# Swaps in a minibinder against a Ligilactobacillus minor capsid protein

Target, the minor capsid protein from Ligilactobacillus: MATDLQAVLADNIQKELNISLVAGFLDPRKPNSIALTRLPGSHVVDEDYNGTQDVLYNFEITMQVASGDYSALKKAQEQLFVISDYLESITDLKEYDEKGQEVTKDFEFETLEVQSAPAELMADLKTVRCGLEIGVTVLKNRYKRSN

Starting binder: SNMTKYERKELADALADDMPVEEFRAFNDYIAEEYVKAVDEKGPLDEEEEDALYDEMNQYRIDVLAEAAKERQQ

Backbone model:
């Protein structure tokens, strides 16, 4: 019954760009994979007198490639720019059931902000990880929370 | 008393909300390594088994993050 914002975001990215995402974390055995990860720092950023809240959720999209594979790194950064451009175009996040029908969400999408250009996040002897950070603000009513 | 898979994921994410992002990334790397070890021990998993393992990993995240939260209260 509760809406999983991370899953909805992942589904919208996968469908629009025809790519596969790994939820939660990158598998170090699978080069050229893409993950969508919930970052710390979610919080209520504003609330009105009716209990309507602006809630910020932070995410990152990451890719990893083999160290020293500069062609793969360049392609990964190019793909992150494509993802970034799509994310900046989003005006709504839609969720669909098994029958392809849009479901009612317990939040309303307000805005999505790409908070960084694609950048190298970490490198070690075997892998380079690059990514971008995303903030998603939604409206929720404090009295209509899913259990 | 039993949480759903979604509820476990949400609790784990909520427990991580106060963590510095760099510490969180290191923690996620640790969790990914534990997932890989579990897959290696069990062998190839079908979709249902993989889903169950992800849920187990979320419970593990909760256990570790709850202990870390207690330390921050000191």
């Amino acid at each position: 019954m509760a809406t999983d914002l991370q899953a909805v975001l992942a589904d919208n990215i996968q469908k629009e760009l025809n790519i596969s995402l790994v939820a939660g974390f990158l598998d170090p055995r699978k080069p050229n994979s893409i993950a969508l990860t919930r970052l710390p720092g979610s919080h209520v950023v504003d609330e009105d007198y009716n209990g309507t809240q602006d809630v910020l959720y932070n995410f990152e999209i990451t890719m990893q490639v083999a160290s020293g594979d500069y062609s793969a790194l360049k392609k990964a950064q190019e793909q992150l720019f494509v993802i970034s451009d799509y994310l900046e175009s989003i005006t709504d996040l839609k969720e669909y059931d098994e029958k392809g029908q849009e479901v009612t969400k317990d939040f309303e999408f307000e805005t999505l902000e790409v908070q960084s250009a694609p950048a190298e996040l970490m490198a070690d002897l075997k892998t380079v990880r690059c990514g971008l950070e995303i903030g998603v603000t939604v409206l929720k009513n404090r009295y209509k929370r899913s259990n | 008393s039993n949480m759903t898979k979604y509820e476990r994921k949400e609790l784990a994410d909520a427990l991580a909300d106060d963590m510095p992002v760099e510490e969180f990334r290191a923690f996620n790397d640790y969790i990914a390594e534990e997932y890989v070890k579990a897959v290696d021990e069990k062998g190839p998993l079908d979709e249902e088994e993989e889903d169950a393992l992800y849920d187990e990993m979320n419970q593990y995240r909760i256990d570790v993050l709850a202990e870390a939260a207690k330390e921050r209260q000191q």

All structures and binding effects here are model predictions, and experiments might show something different.

1. The starting binder is the first template, the best design so far, against which a candidate is compared. This candidate has arginine in place of Phe24, a helix 2 residue that lies against target Thr37, Arg38, Leu39 and Pro40. It ranks worse and is dropped. The model cannot place it reliably on the target, probably because a flexible cation beside target Arg38 is a poor substitute for a flat, nonpolar ring.

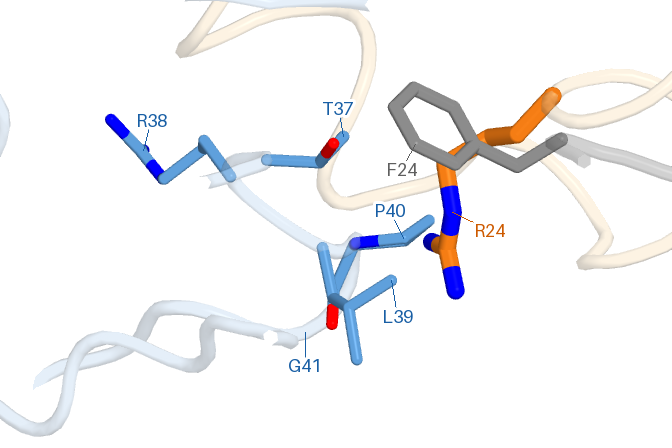
Arginine (orange) in place of Phe24 (gray), laid onto the template's pose beside target Thr37 to Gly41 (blue). In every panel, a dashed line is a polar contact in that particular model; the text goes by what most predictions agree on, which may be fewer bonds.

2. Glutamine goes in place of Glu7, which sits in helix 1 and only grazes target Asn147. Predicted binding is essentially unchanged, so the template stays. Gln7 makes no lasting contact, and the charge at this peripheral position seems to matter little.

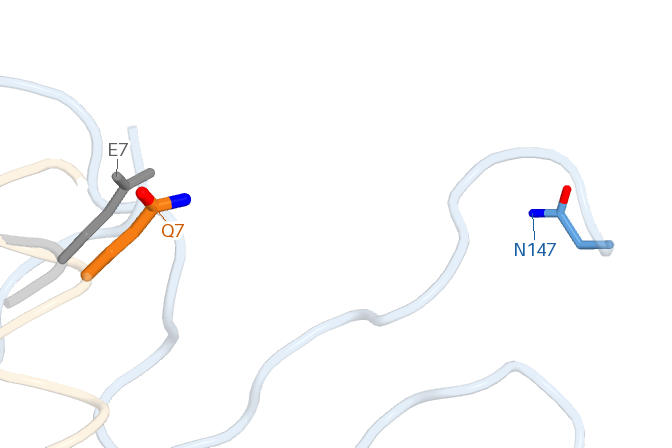
Glutamine in place of Glu7, with target Asn147.

3. This candidate carries lysine in place of Ile31, a helix 2 residue resting on target Phe25. Predicted binding is reduced, the docking becomes uncertain, and Ile31 stays. Covering a phenyl ring likely suits a compact hydrocarbon better than a charged side chain that needs water.

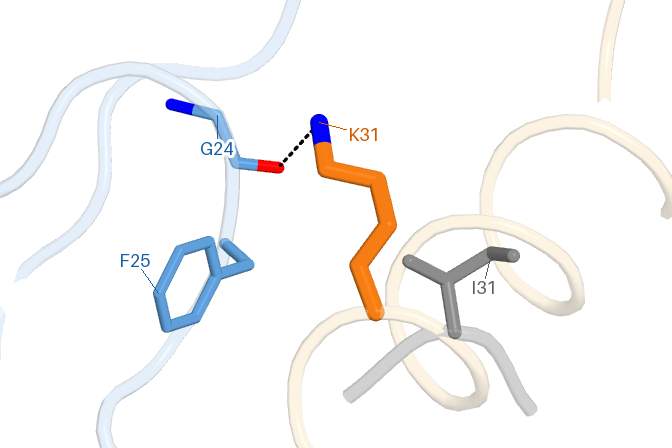
Lysine in place of Ile31, with target Gly24 and Phe25.

4. Glutamine in place of Glu7, near target Asn147, is now paired with phenylalanine in place of Ile31, against target Phe25. The pair ranks worse and is set aside. No dependable complex emerges. Since Gln7 alone is neutral, Phe31 is the likely cause, suggesting that this position needs the right shape as well as nonpolar character.

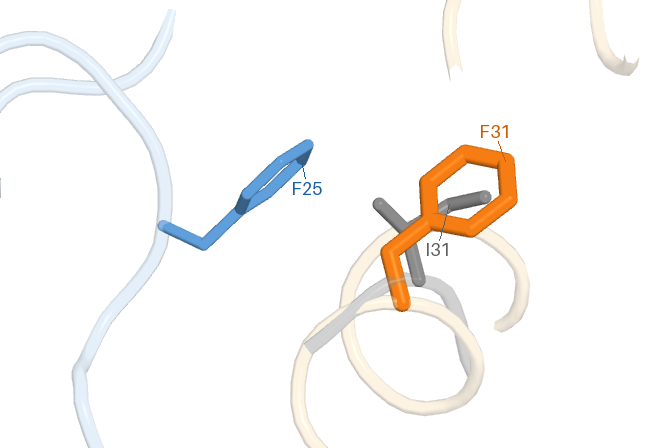
Phenylalanine in place of Ile31, with target Phe25.

5. The swaps are methionine in place of Asp13, which forms a salt bridge from helix 1 to target Arg38, and leucine in place of Met19, a loop residue brushing target Pro40. The ranking is about level, and neither is kept. Met13 lies along target Arg38, Leu39 and Pro40, while Leu19 still only brushes Pro40. Binder Asp17 loses its salt bridge to target Arg38 and its backbone hydrogen bond to Gly41. Added nonpolar contact may roughly offset the lost polar bonds.

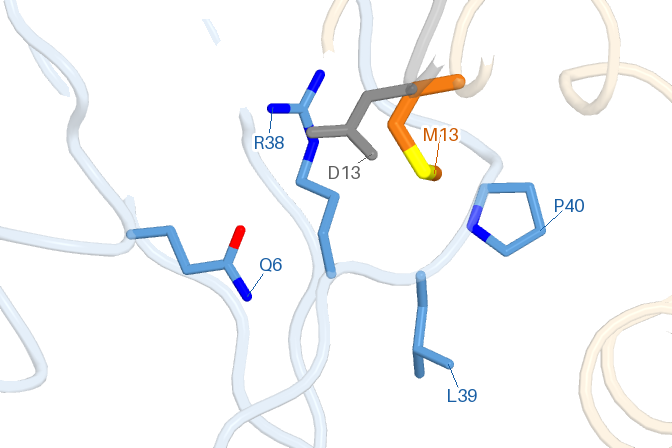
Methionine in place of Asp13, with target Gln6, Arg38, Leu39 and Pro40.

6. This candidate combines alanine in place of Phe24, glutamine in place of Asn28, methionine in place of Ala32 and arginine in place of Tyr54. In the template, Phe24 covers target Thr37 to Pro40, Asn28 hydrogen-bonds to the backbone of target Gly24, and Ala32 and helix 3's Tyr54 meet target Phe25. Predicted binding is sharply reduced, and the set is discarded. The binder has no clear placement. Losing aromatic rings from both patches is a plausible cause, though no single swap can be blamed.

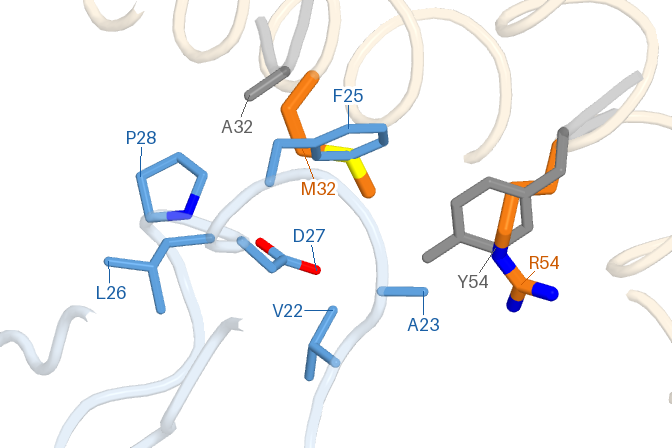
Arginine in place of Tyr54 and methionine in place of Ala32, laid onto the template's pose near target Val22, Ala23 and Phe25 to Pro28.

7. Arginine goes in place of Lys9, which reaches from helix 1 to form a salt bridge with target Asp4 and a hydrogen bond with Gln6. The candidate ranks better and becomes the template. Arg9 keeps the same partners. Elsewhere, binder Val21 meets target Pro40, and binder Tyr35 and Glu50 engage target Arg29, while Tyr6 slips off target Asp4 and Phe24 off target Leu39. A small resettling of the binder may explain more than the local chemistry does.

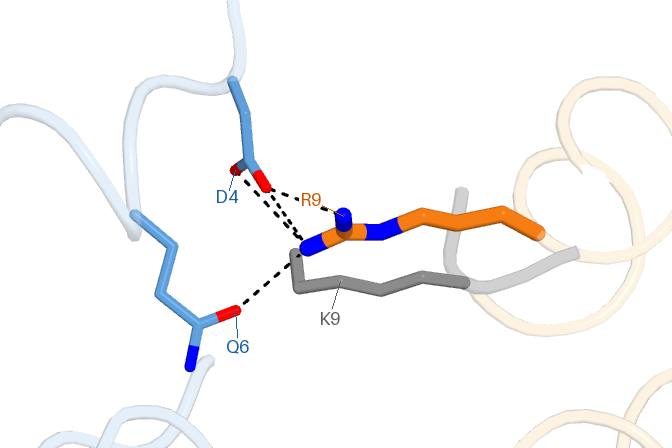
Arginine in place of Lys9, with target Asp4 and Gln6.

8. Next come tyrosine in place of Lys5, a helix 1 residue with no stable target contact, and lysine in place of Arg9, the partner of target Asp4 and Gln6. Predicted binding is improved, and both carry forward. Lys9 keeps the polar bonds, Tyr5 grazes target Asp4, and binder Tyr6 regains Asp4 while leaving target Ala2. This template differs from the start only by Tyr5, which points to that residue as helpful, although its faint contact hardly explains why.

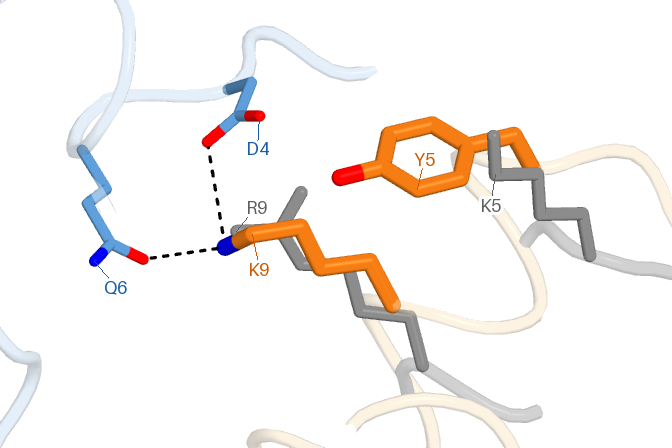
Lysine in place of Arg9 and tyrosine in place of Lys5, with target Asp4 and Gln6.

9. This candidate has tyrosine in place of Asp13, the salt-bridge partner of target Arg38, and isoleucine in place of Met19, at the edge of target Pro40. It ranks better and takes over as the template. Tyr13 spreads across target Arg38, Leu39 and Pro40 and hydrogen-bonds to the Arg38 backbone, while Ile19 stays marginal. Binder Glu10 now pairs with target Arg38 as Asp17 lets go of it, and Phe24 regains target Leu39. Tyrosine may offer more than methionine by joining a broad ring to a hydrogen bond, but its effect is not separated from that of Ile19.

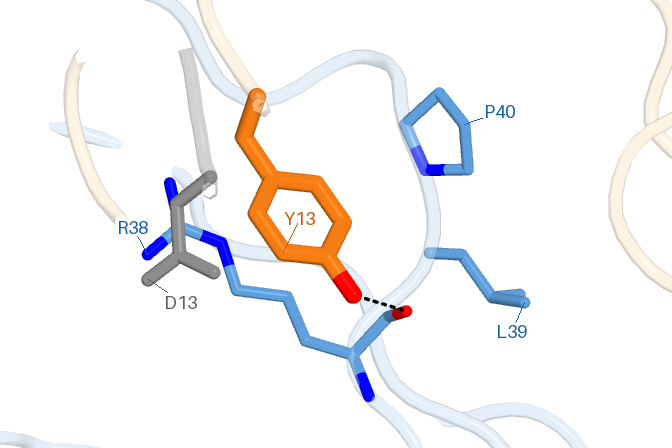
Tyrosine in place of Asp13, with target Arg38, Leu39 and Pro40.

10. Helix 2 receives leucine in place of Phe24, which contacts target Leu39 and Pro40, and lysine in place of Tyr35, which contacts target Phe25 and Asp27. The result ranks far worse, leaving the template as it is. Its position on the target is unresolved. Either swap could be responsible, since each removes a flat ring from the interface.

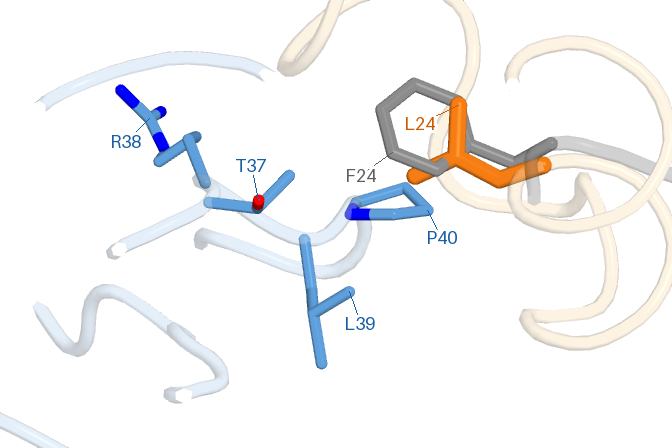
Leucine in place of Phe24, with target Thr37 to Pro40.

11. The swaps are tyrosine in place of Leu11, glutamate in place of Asp17, arginine in place of Glu50 and alanine in place of Val64. Leu11 in helix 1 and Val64 in helix 3 have no regular target partners. Asp17, in the loop, hydrogen-bonds to the backbone of target Gly41, and Glu50, in helix 3, forms salt bridges with target Arg29 and Lys30. Predicted binding is improved, and all four enter the template. Glu17 lightly touches target Pro40, Gly41 and His43, and the other three make no persistent contact. Binder Asp40 pairs with target Arg29 and Phe24 meets target Arg38, while Val39 leaves target Arg29. These contacts do not clearly explain the gain or single out a swap.

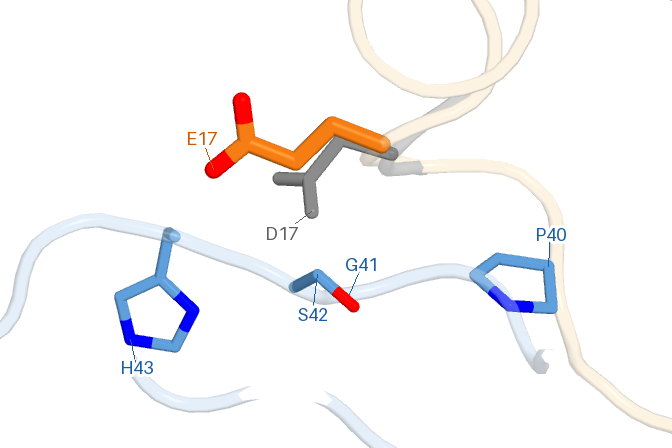
Glutamate in place of Asp17, with target Pro40 to His43.

12. Arginine goes in place of Tyr13, which covers target Arg38 to Pro40 and bonds to the Arg38 backbone. Predicted binding falls steeply, so Tyr13 stays. The model finds no convincing arrangement. Aspartate, methionine and tyrosine are all accommodated here, so the likely trouble is a positive charge next to target Arg38, compounded by loss of the ring.

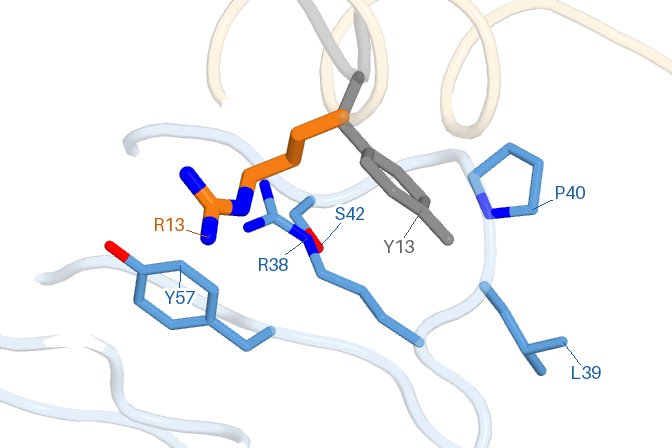
Arginine in place of Tyr13, laid onto the template's pose near target Arg38 to Pro40, Ser42 and Tyr57.

13. This candidate has alanine in place of Tyr54, which lies against target Val22, Phe25 and Asp27 and hydrogen-bonds to the Phe25 backbone. It ranks far worse and is not kept. Ala54 retains only a glancing contact with target Asp27. New bonds from binder Glu17 to target Gly41 and from binder Asp51 to target Lys30 do not compensate. A methyl group presumably cannot replace either the ring's surface or its hydroxyl.

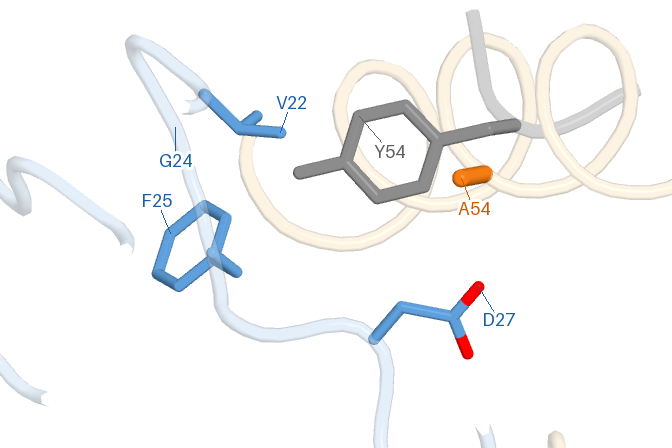
Alanine in place of Tyr54, with target Val22, Gly24, Phe25 and Asp27.

14. The swap is lysine in place of Ile19, the loop residue that just reaches target Pro40. Predicted binding is greatly reduced, and Ile19 remains. The complex is no longer well defined, which so light a contact does not explain. Methionine, leucine and isoleucine are all tolerated, so a nonpolar residue here may support the binder's own fold.

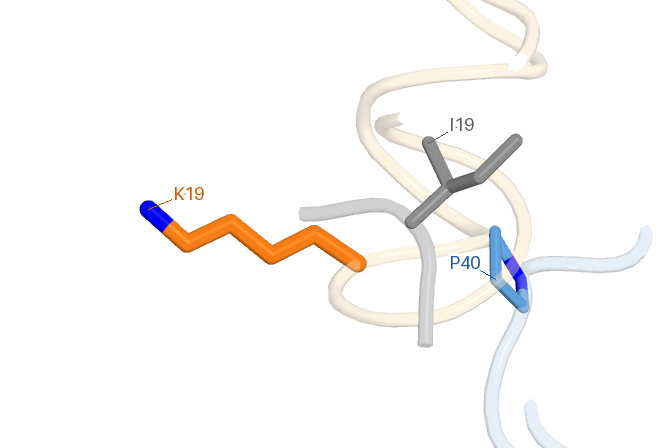
Lysine in place of Ile19, laid onto the template's pose near target Pro40.

15. This candidate takes leucine in place of Ile31, against target Phe25, and phenylalanine in place of Arg61, which extends from helix 3 over target Gly24 and Phe25. It ranks much worse, and the template holds. Leu31 still meets target Phe25, but Phe61 has no stable partner. Binder Asn58 loses its hydrogen bond to the target Ala23 backbone, Tyr13 leaves target Pro40, and Phe24 leaves target Thr37. Losing arginine's reach may loosen the interface, though leucine's different branching could also contribute.

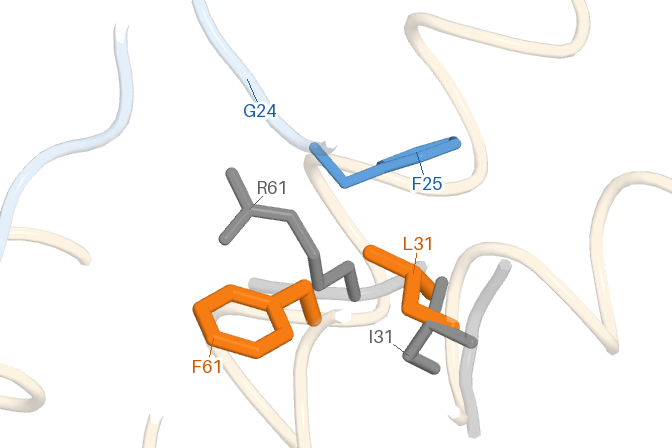
Phenylalanine in place of Arg61 and leucine in place of Ile31, with target Gly24 and Phe25.

16. The swaps are isoleucine in place of Lys9, valine in place of Tyr13, isoleucine in place of Val39 and glutamate in place of Arg61. Lys9 bonds to target Asp4 and Gln6, Tyr13 covers target Arg38 to Pro40, and Arg61 meets target Gly24 and Phe25. Val39, in helix 2, has no consistent contact. Predicted binding is heavily reduced, and none is adopted. The docking is unreliable, plausibly because a salt bridge, an aromatic contact and arginine's reach disappear together.

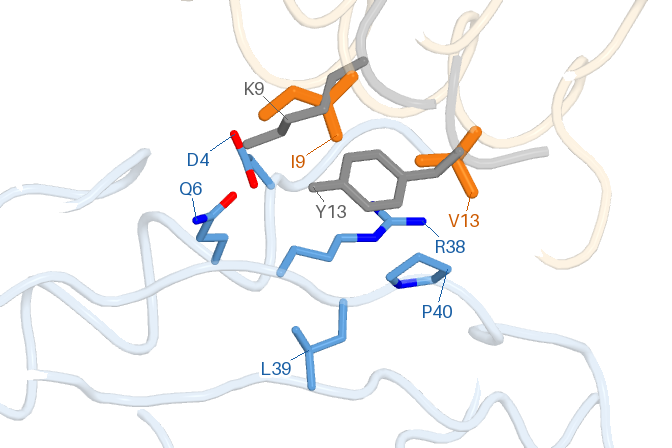
Valine in place of Tyr13 and isoleucine in place of Lys9, laid onto the template's pose near target Asp4, Gln6 and Arg38 to Pro40.

17. Leucine in place of Glu17, at the fringe of target Pro40, Gly41 and His43, comes with phenylalanine in place of Ala32, which sits against target Phe25 and Pro28. This candidate ranks far worse and is dropped. It has no settled position. A ring may crowd the space that alanine fits, as methionine may in candidate 6, but neither swap is tested alone.

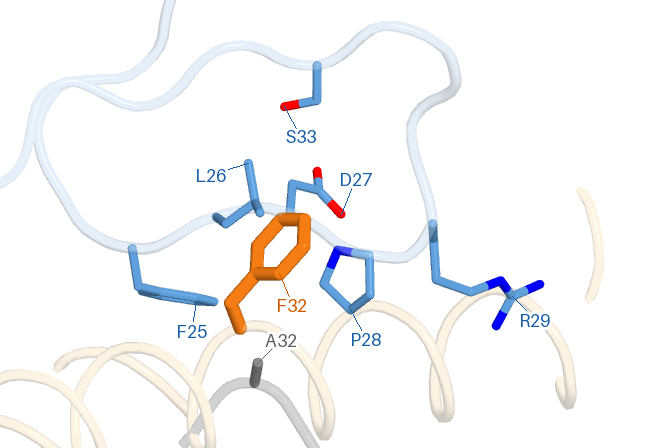
Phenylalanine in place of Ala32, laid onto the template's pose near target Phe25 to Arg29 and Ser33.

18. This candidate has tyrosine in place of Glu10, which pairs with target Arg38, and histidine in place of Arg25, which pairs from helix 2 with target Glu60 and Glu133. Predicted binding is strongly reduced, and the template stands. The model cannot dock it with confidence. Tyrosine and the shorter, mostly neutral histidine probably cannot sustain those salt bridges, though their separate costs are unknown.

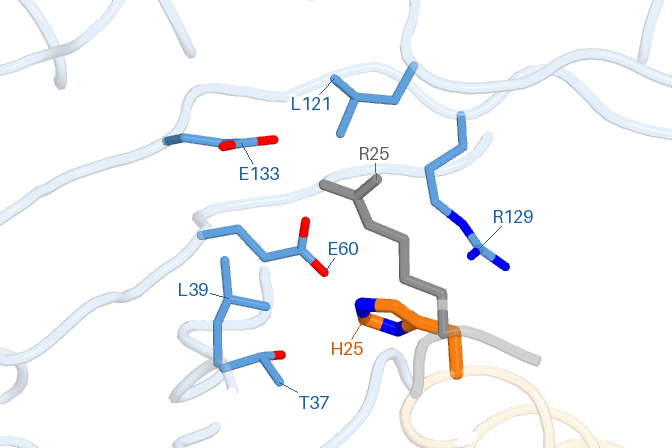
Histidine in place of Arg25, laid onto the template's pose near target Thr37, Leu39, Glu60, Leu121, Arg129 and Glu133.

The best design is candidate 11: SNMTYYERKEYAYALAEDIPVEEFRAFNDYIAEEYVKAVDEKGPLDEEERDALYDEMNQYRIDALAEAAKERQQ

It carries Tyr5, Tyr11, Tyr13, Glu17, Ile19, Arg50 and Ala64, ranks far better than the start, and has a confidently predicted interface.

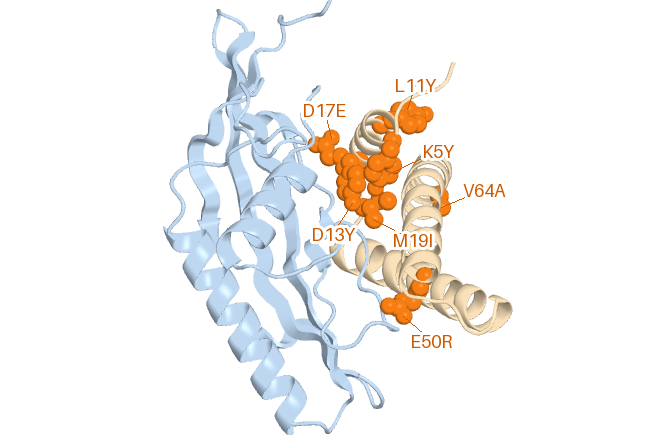
The final complex, with the target pale blue, the binder pale orange and side chains that differ from the start as orange spheres.

The predictions favor a binder that covers two patches of this target. On the stretch from target Thr37 to Pro40, they favor aromatic rings at binder positions 13 and 24, with tyrosine at 13 also bonding to the backbone. Around target Phe25, they favor a close-fitting cradle of binder Ile31, Ala32, Tyr35, Tyr54, Met57, Asn58 and Arg61. Single swaps directly support Tyr13, Phe24, Ile31 and Tyr54, while the others rest on combined swaps or modelled contacts.

Around these patches, the favored designs match charges. Binder Lys9 faces target Asp4, Glu10 faces Arg38, Arg25 faces Glu60 and Glu133, Asp29 faces Arg129, and Asp40 faces Arg29. Binder Tyr6 lies along the target's N-terminus, and position 19 is best kept nonpolar. The predictions argue against positive charge at binder positions 13, 19, 24 and 31, against shrinking Tyr54 and, less directly, against added bulk at 31 or 32 and replacement of Arg61.